# Reshaping a minibinder's interface with acylneuraminate cytidylyltransferase

The starting design is a 69-residue minibinder that rests two helices against its target, acylneuraminate cytidylyltransferase. All structures and outcomes described here are computed predictions, with no experimental measurement behind them.

Target sequence: MKTVIIVQARMGSTRLPGKMMMSINGRPMVEYVFDRVGLSKLADEVWLATTVSVQDDVLAQWAEKNNIHYFRGSEDDVLDRYYQTAKQAEADIVARVTGDCPLADYEVIDQVIAEYKEGGYDYVSNVHPPTYPDGLDMEVFSFEALEKAWKEAKLPSEREHVTPYIWENPDKFKMKNITAGQDFSAQRWTLDTKEDFELIEKIILECDRINSKCGMAEILEILATHSEWLKINDKYGRNEGYKKSEK

Starting binder: NEDEERLERLRADQREQIAGILEAEVEASFRQDSEEGKENLIFGIEHYLRNAGGYDDRLRRLLARIRAR

On the binder's first helix, Gln14 and Gln17 meet target Val58, Ile21 lies against target Met11 and Gln55, and Leu22 and Glu25 cover target Pro17. On the second, Asn40 hydrogen-bonds to the target backbone at Arg15 and Lys194, while Phe43, His47 and Tyr48 gather around target Met22.

Each variant mutates the incumbent, the best binder so far, and is compared with it.

## The second helix and its partners on the first

The Q14M, F43I variant's predicted affinity for the target drops sharply. In the incumbent, Gln14 touches target Val58, and Phe43 sits among target Met22, Lys194, Phe197 and Glu198. The variant cannot be placed reliably. Isoleucine may fill the ring's space poorly, but the two mutations' effects cannot be separated.

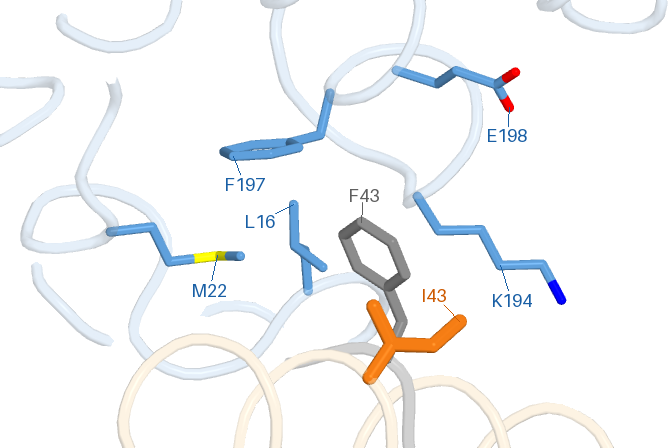
F43I is shown with the old side chain in gray, the new one in orange, and target residues including Met22, Lys194 and Phe197 in blue. These views use one predicted model apiece and draw its polar contacts as dashes; some don't hold up in repeat predictions, and the text doesn't count them.

F43R alone is predicted to underperform the incumbent by a wide margin. Again no dependable binding mode emerges, and here position 43 is responsible. A flexible, charged arginine is probably a poor substitute for a flat, nonpolar ring beside target Met22 and Phe197.

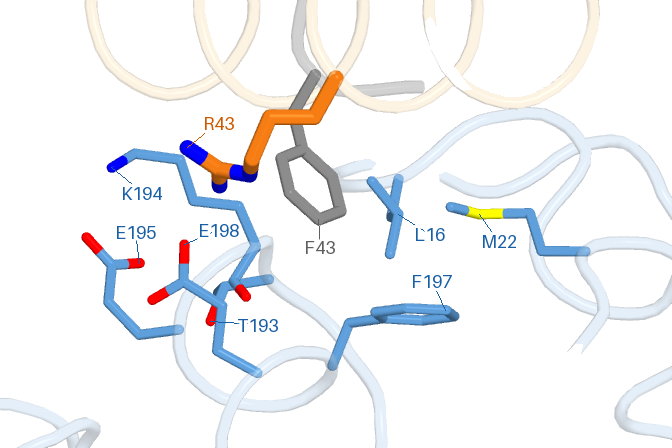
F43R is overlaid on the earlier design's pose, near target Met22, Lys194, Phe197 and Glu198.

With I21Q and Y48E, modelled engagement fades severely. Binder Ile21 ordinarily contacts target Met11 and Gln55, while Tyr48 rests on target Met21 and Met22 and hydrogen-bonds to the nearby backbone. Both replacements are more polar and could cost hydrophobic packing, though there is no trustworthy structure to show which matters.

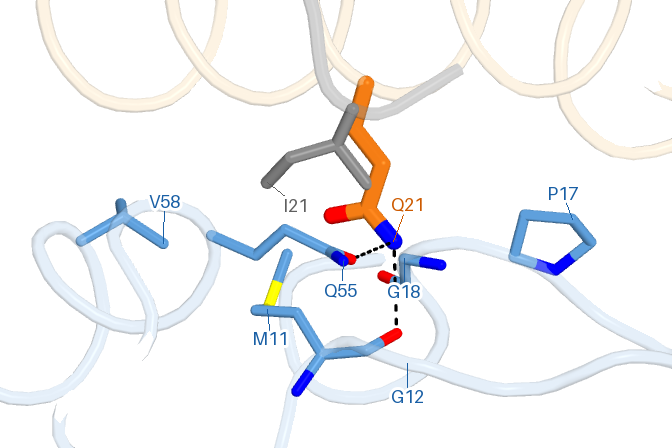
I21Q appears with target Met11, Pro17, Gln55 and Val58.

The N40F, N51H variant's computed affinity decreases. Binder Phe40 contacts target Arg15, Thr193 and Lys194, but its ring cannot make asparagine's hydrogen bonds to the backbone. Binder His51 only grazes target Ser23, to which Asn51 hydrogen-bonds. Although binder Phe43 gains target Leu16, packing against target Tyr236 and Glu198 slips. The lost polar bonds are a plausible cause.

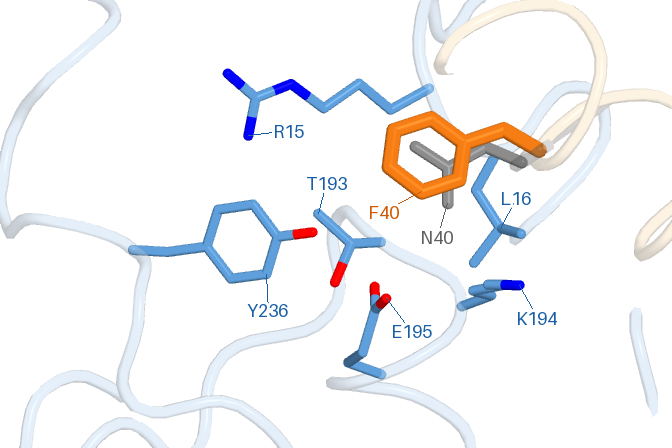
N40F is drawn beside target Arg15, Thr193 and Lys194.

The pair Q17M and Y48F roughly matches the incumbent in the predictions. Binder Met17 gives up hydrogen bonds to target Val58 and Gln61 and lies against both, as well as Asp57. Binder Phe48 loses tyrosine's bonds to the backbone but covers target Gly18, Met21 and Met22. Packing may compensate for the missing bonds. Neither mutation is kept from this variant.

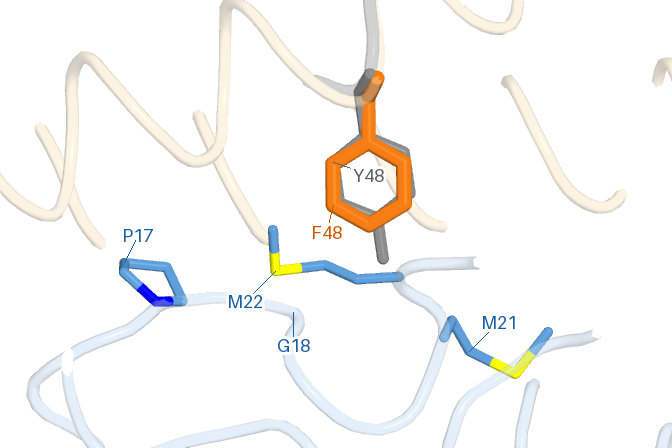
Y48F is shown with target Pro17, Gly18, Met21 and Met22.

Combining F43Y with Y48T is expected to weaken engagement greatly. One mutation adds a hydroxyl to the ring beside target Phe197, and the other removes the ring over target Met21 and Met22. Both sites border target Met22, so packing there may suffer, but the variant's placement is too uncertain to tell.

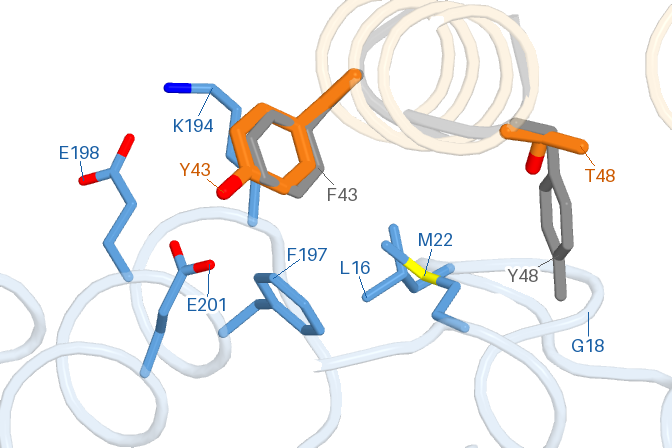
F43Y and Y48T appear with target Gly18, Met22, Lys194 and Phe197.

## The first helix near target Gln61 and Lys65

The L10Y variant's predicted affinity increases. Binder Leu10 makes no consistent contact, whereas Tyr10 reaches Gln61 and Lys65 on a target helix. The larger ring offers a surface for the carbon portions of these polar side chains, which probably helps by extending the interface. This variant becomes the incumbent.

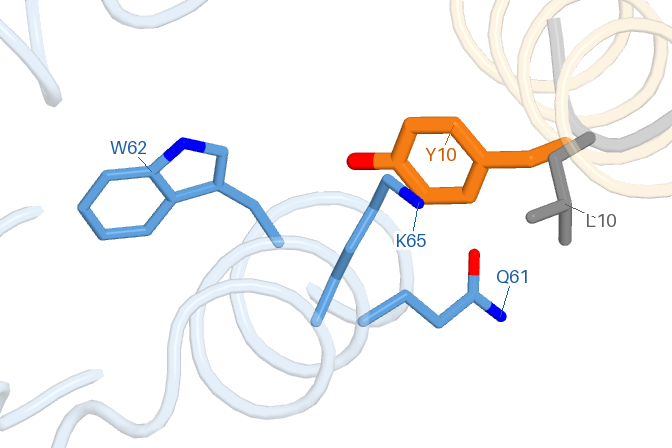
L10Y is drawn with target Gln61, Trp62 and Lys65.

## The target stretch from Ser13 to Ser23

N51D is computed to perform about as well as the incumbent. In a binder loop, Asn51 hydrogen-bonds to target Ser23, which Asp51 merely brushes. That bond appears to contribute little, and the incumbent stays.

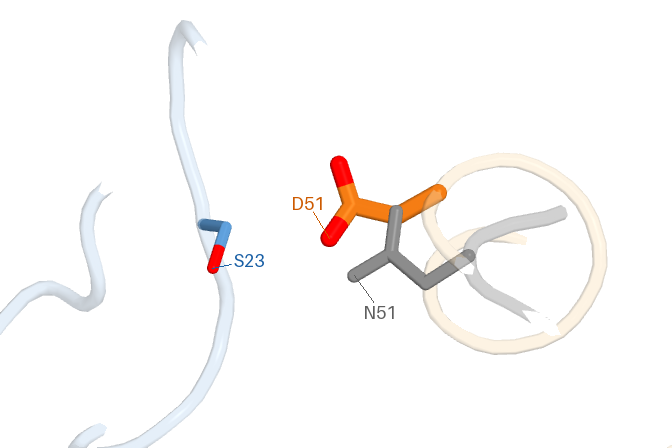
N51D is shown beside target Ser23.

With E25K, modelled engagement remains about steady. Binder Lys25 preserves glutamate's contact with target Pro17 and adds a hydrogen bond to the backbone of target Ser13, while binder Asn40 stops packing against target Arg15. Since either charge is tolerated, the side chain's carbon stem may matter more than its tip. Glu25 is retained.

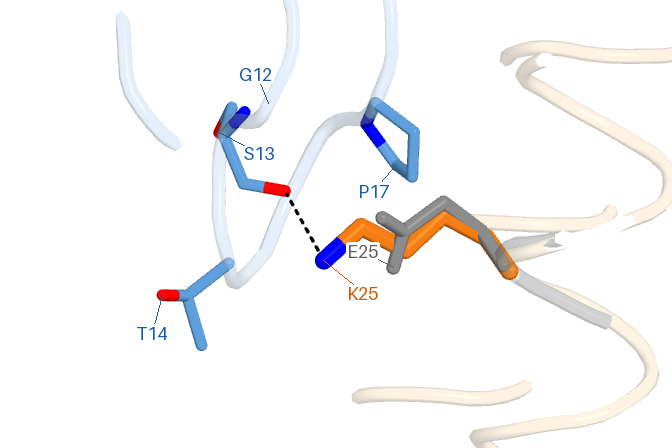
E25K appears with target Gly12, Ser13, Thr14 and Pro17.

The Y48R variant's predicted affinity is roughly maintained. Binder Arg48 still hydrogen-bonds to the backbone of target Gly18 but loses tyrosine's packing against target Met21 and Met22. Binder His47 and Asn51 also lose interactions with target Ser23. The contacts do not explain why this costs so little, and the mutation is not adopted.

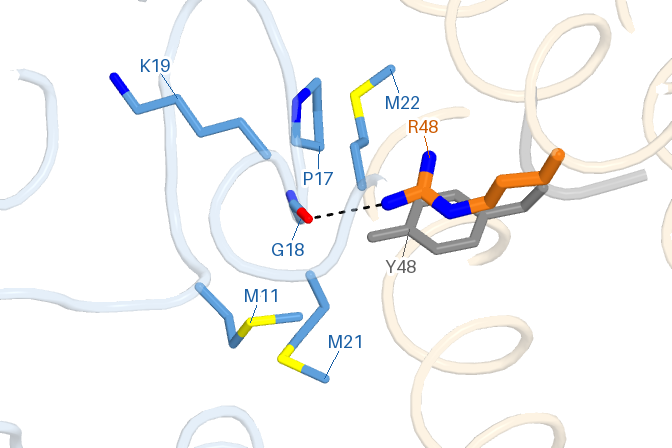
Y48R is drawn near target Gly18, Met21 and Met22.

## Both helices and the target surface around Lys194

Together, Y10S and F43D are predicted to fall far below the incumbent. They remove the ring against target Gln61 and Lys65 and the ring against target Met22, Lys194 and Phe197, leaving no reliable model of the complex. Burying aspartate's charge is probably costly, and serine may also surrender tyrosine's reach.

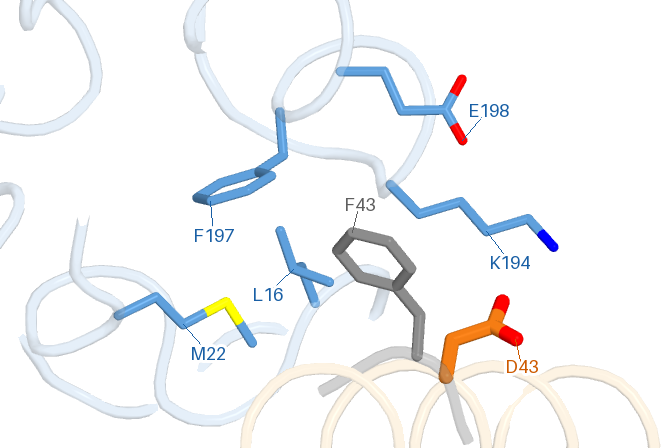
F43D is shown among target Leu16, Met22, Lys194, Phe197 and Glu198.

With Q17L and N40D, computed engagement intensifies. Binder Asp40 keeps the hydrogen bond to the backbone of target Lys194, touches target Leu16, and trades the bond to target Arg15's backbone for a salt bridge with that residue. This attraction may outweigh repulsion from nearby target Glu195.

Binder Leu17 loses glutamine's hydrogen bonds and rests against target Asp57 and Val58, while binder Gln14 takes over bonding to target Gln61 and the Val58 backbone. Binder Tyr10 also reaches target Trp62, although Glu36 loses its hydrogen bond to target Tyr236. Neither mutation can be credited alone, and both enter the incumbent.

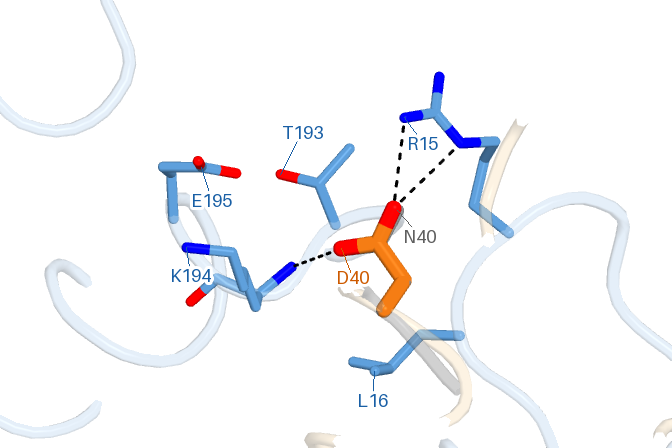
N40D appears with target Arg15, Leu16, Thr193, Lys194 and Glu195.

The F43I, N51L variant's predicted affinity decreases steeply. It replaces the ring beside target Phe197 and the hydrogen-bond partner of target Ser23, and no convincing docked arrangement results. Because N51D loses that bond harmlessly, F43I is the likelier cause, though leucine may add a penalty of its own.

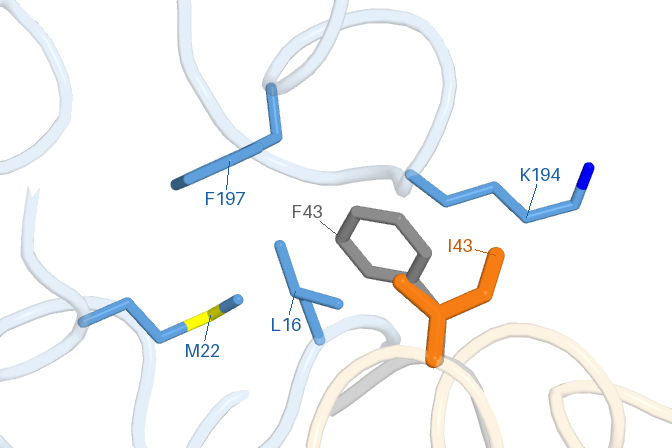
F43I is overlaid on the earlier design's pose, with target Leu16, Met22, Lys194 and Phe197.

The pair Y48F and Y55L is predicted to outperform the incumbent, and replaces it. Binder Phe48 sheds tyrosine's hydrogen bonds while lying against target Gly18, Met21 and Met22. Binder position 55, in a loop, has no lasting target contact before or after. Elsewhere, binder Glu25 gains a bond to the backbone of target Ser13, and Gln14 loses packing against target Val58. Y48F brings no gain when paired with Q17M, so Y55L or the changed background may matter, but the contacts leave this open.

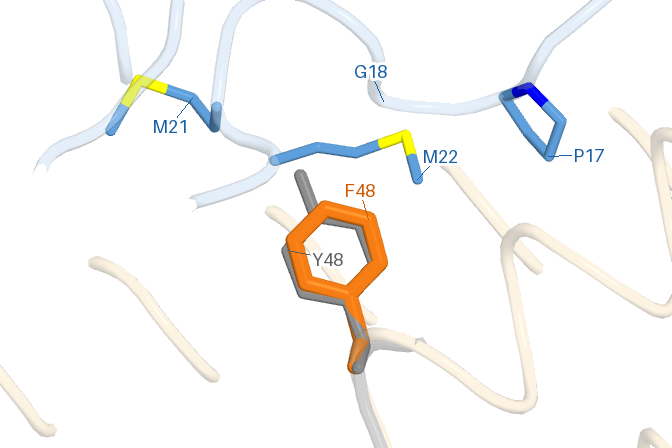
Y48F is drawn beside target Pro17, Gly18, Met21 and Met22.

With F43Y and F48L, modelled engagement fades, and the incumbent stands. Binder Tyr43 stays among target Met22, Lys194 and Phe197 but exchanges target Leu16 for Glu198. Binder Leu48 no longer holds on to target Gly18, Met21 or Met22, and Glu25 loses its bond to target Ser13. Either the added hydroxyl or leucine's shorter reach could be responsible.

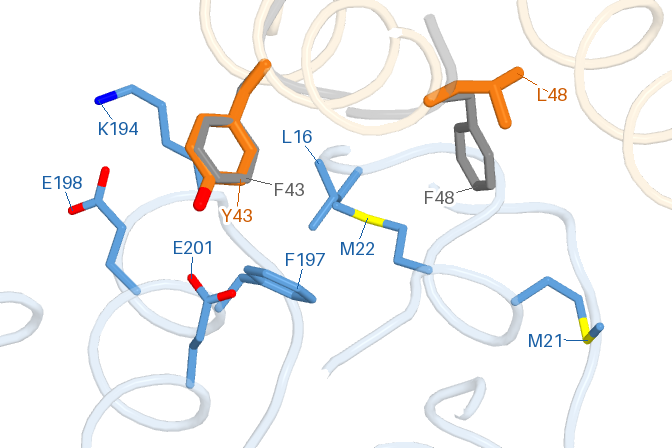
F43Y and F48L are shown with target Leu16, Met21, Met22, Phe197 and Glu198.

## The whole interface

The best design carries L10Y, Q17L, N40D, Y48F and Y55L. It is predicted to be far better than the starting binder, and its interface is modelled with confidence.

Final binder: NEDEERLERYRADQRELIAGILEAEVEASFRQDSEEGKEDLIFGIEHFLRNAGGLDDRLRRLLARIRAR

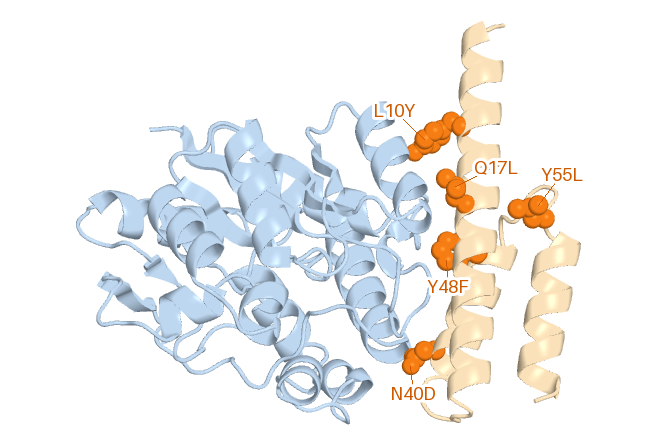
The final complex shows the target in pale blue and the binder in pale orange, with side chains that differ from the start as orange spheres.

The predictions favor phenylalanine at binder position 43, against target Leu16, Met22, Lys194 and Phe197. They also favor tyrosine at position 10, reaching target Gln61, Trp62 and Lys65. Aspartate at 40 beside target Arg15 is favored together with leucine at 17 against target Val58. Phenylalanine at 48 does well alongside leucine at 55, although arginine's tolerance there suggests that a ring is not essential. Position 25 accepts either charge, and the hydrogen bond from 51 seems dispensable.

The main thing to avoid is replacing binder Phe43, since every variant that does so fares worse in the predictions. Evidence from paired mutations also argues, less firmly, against a bulky ring at 40, a polar residue at 21, and glutamate, threonine or leucine at 48.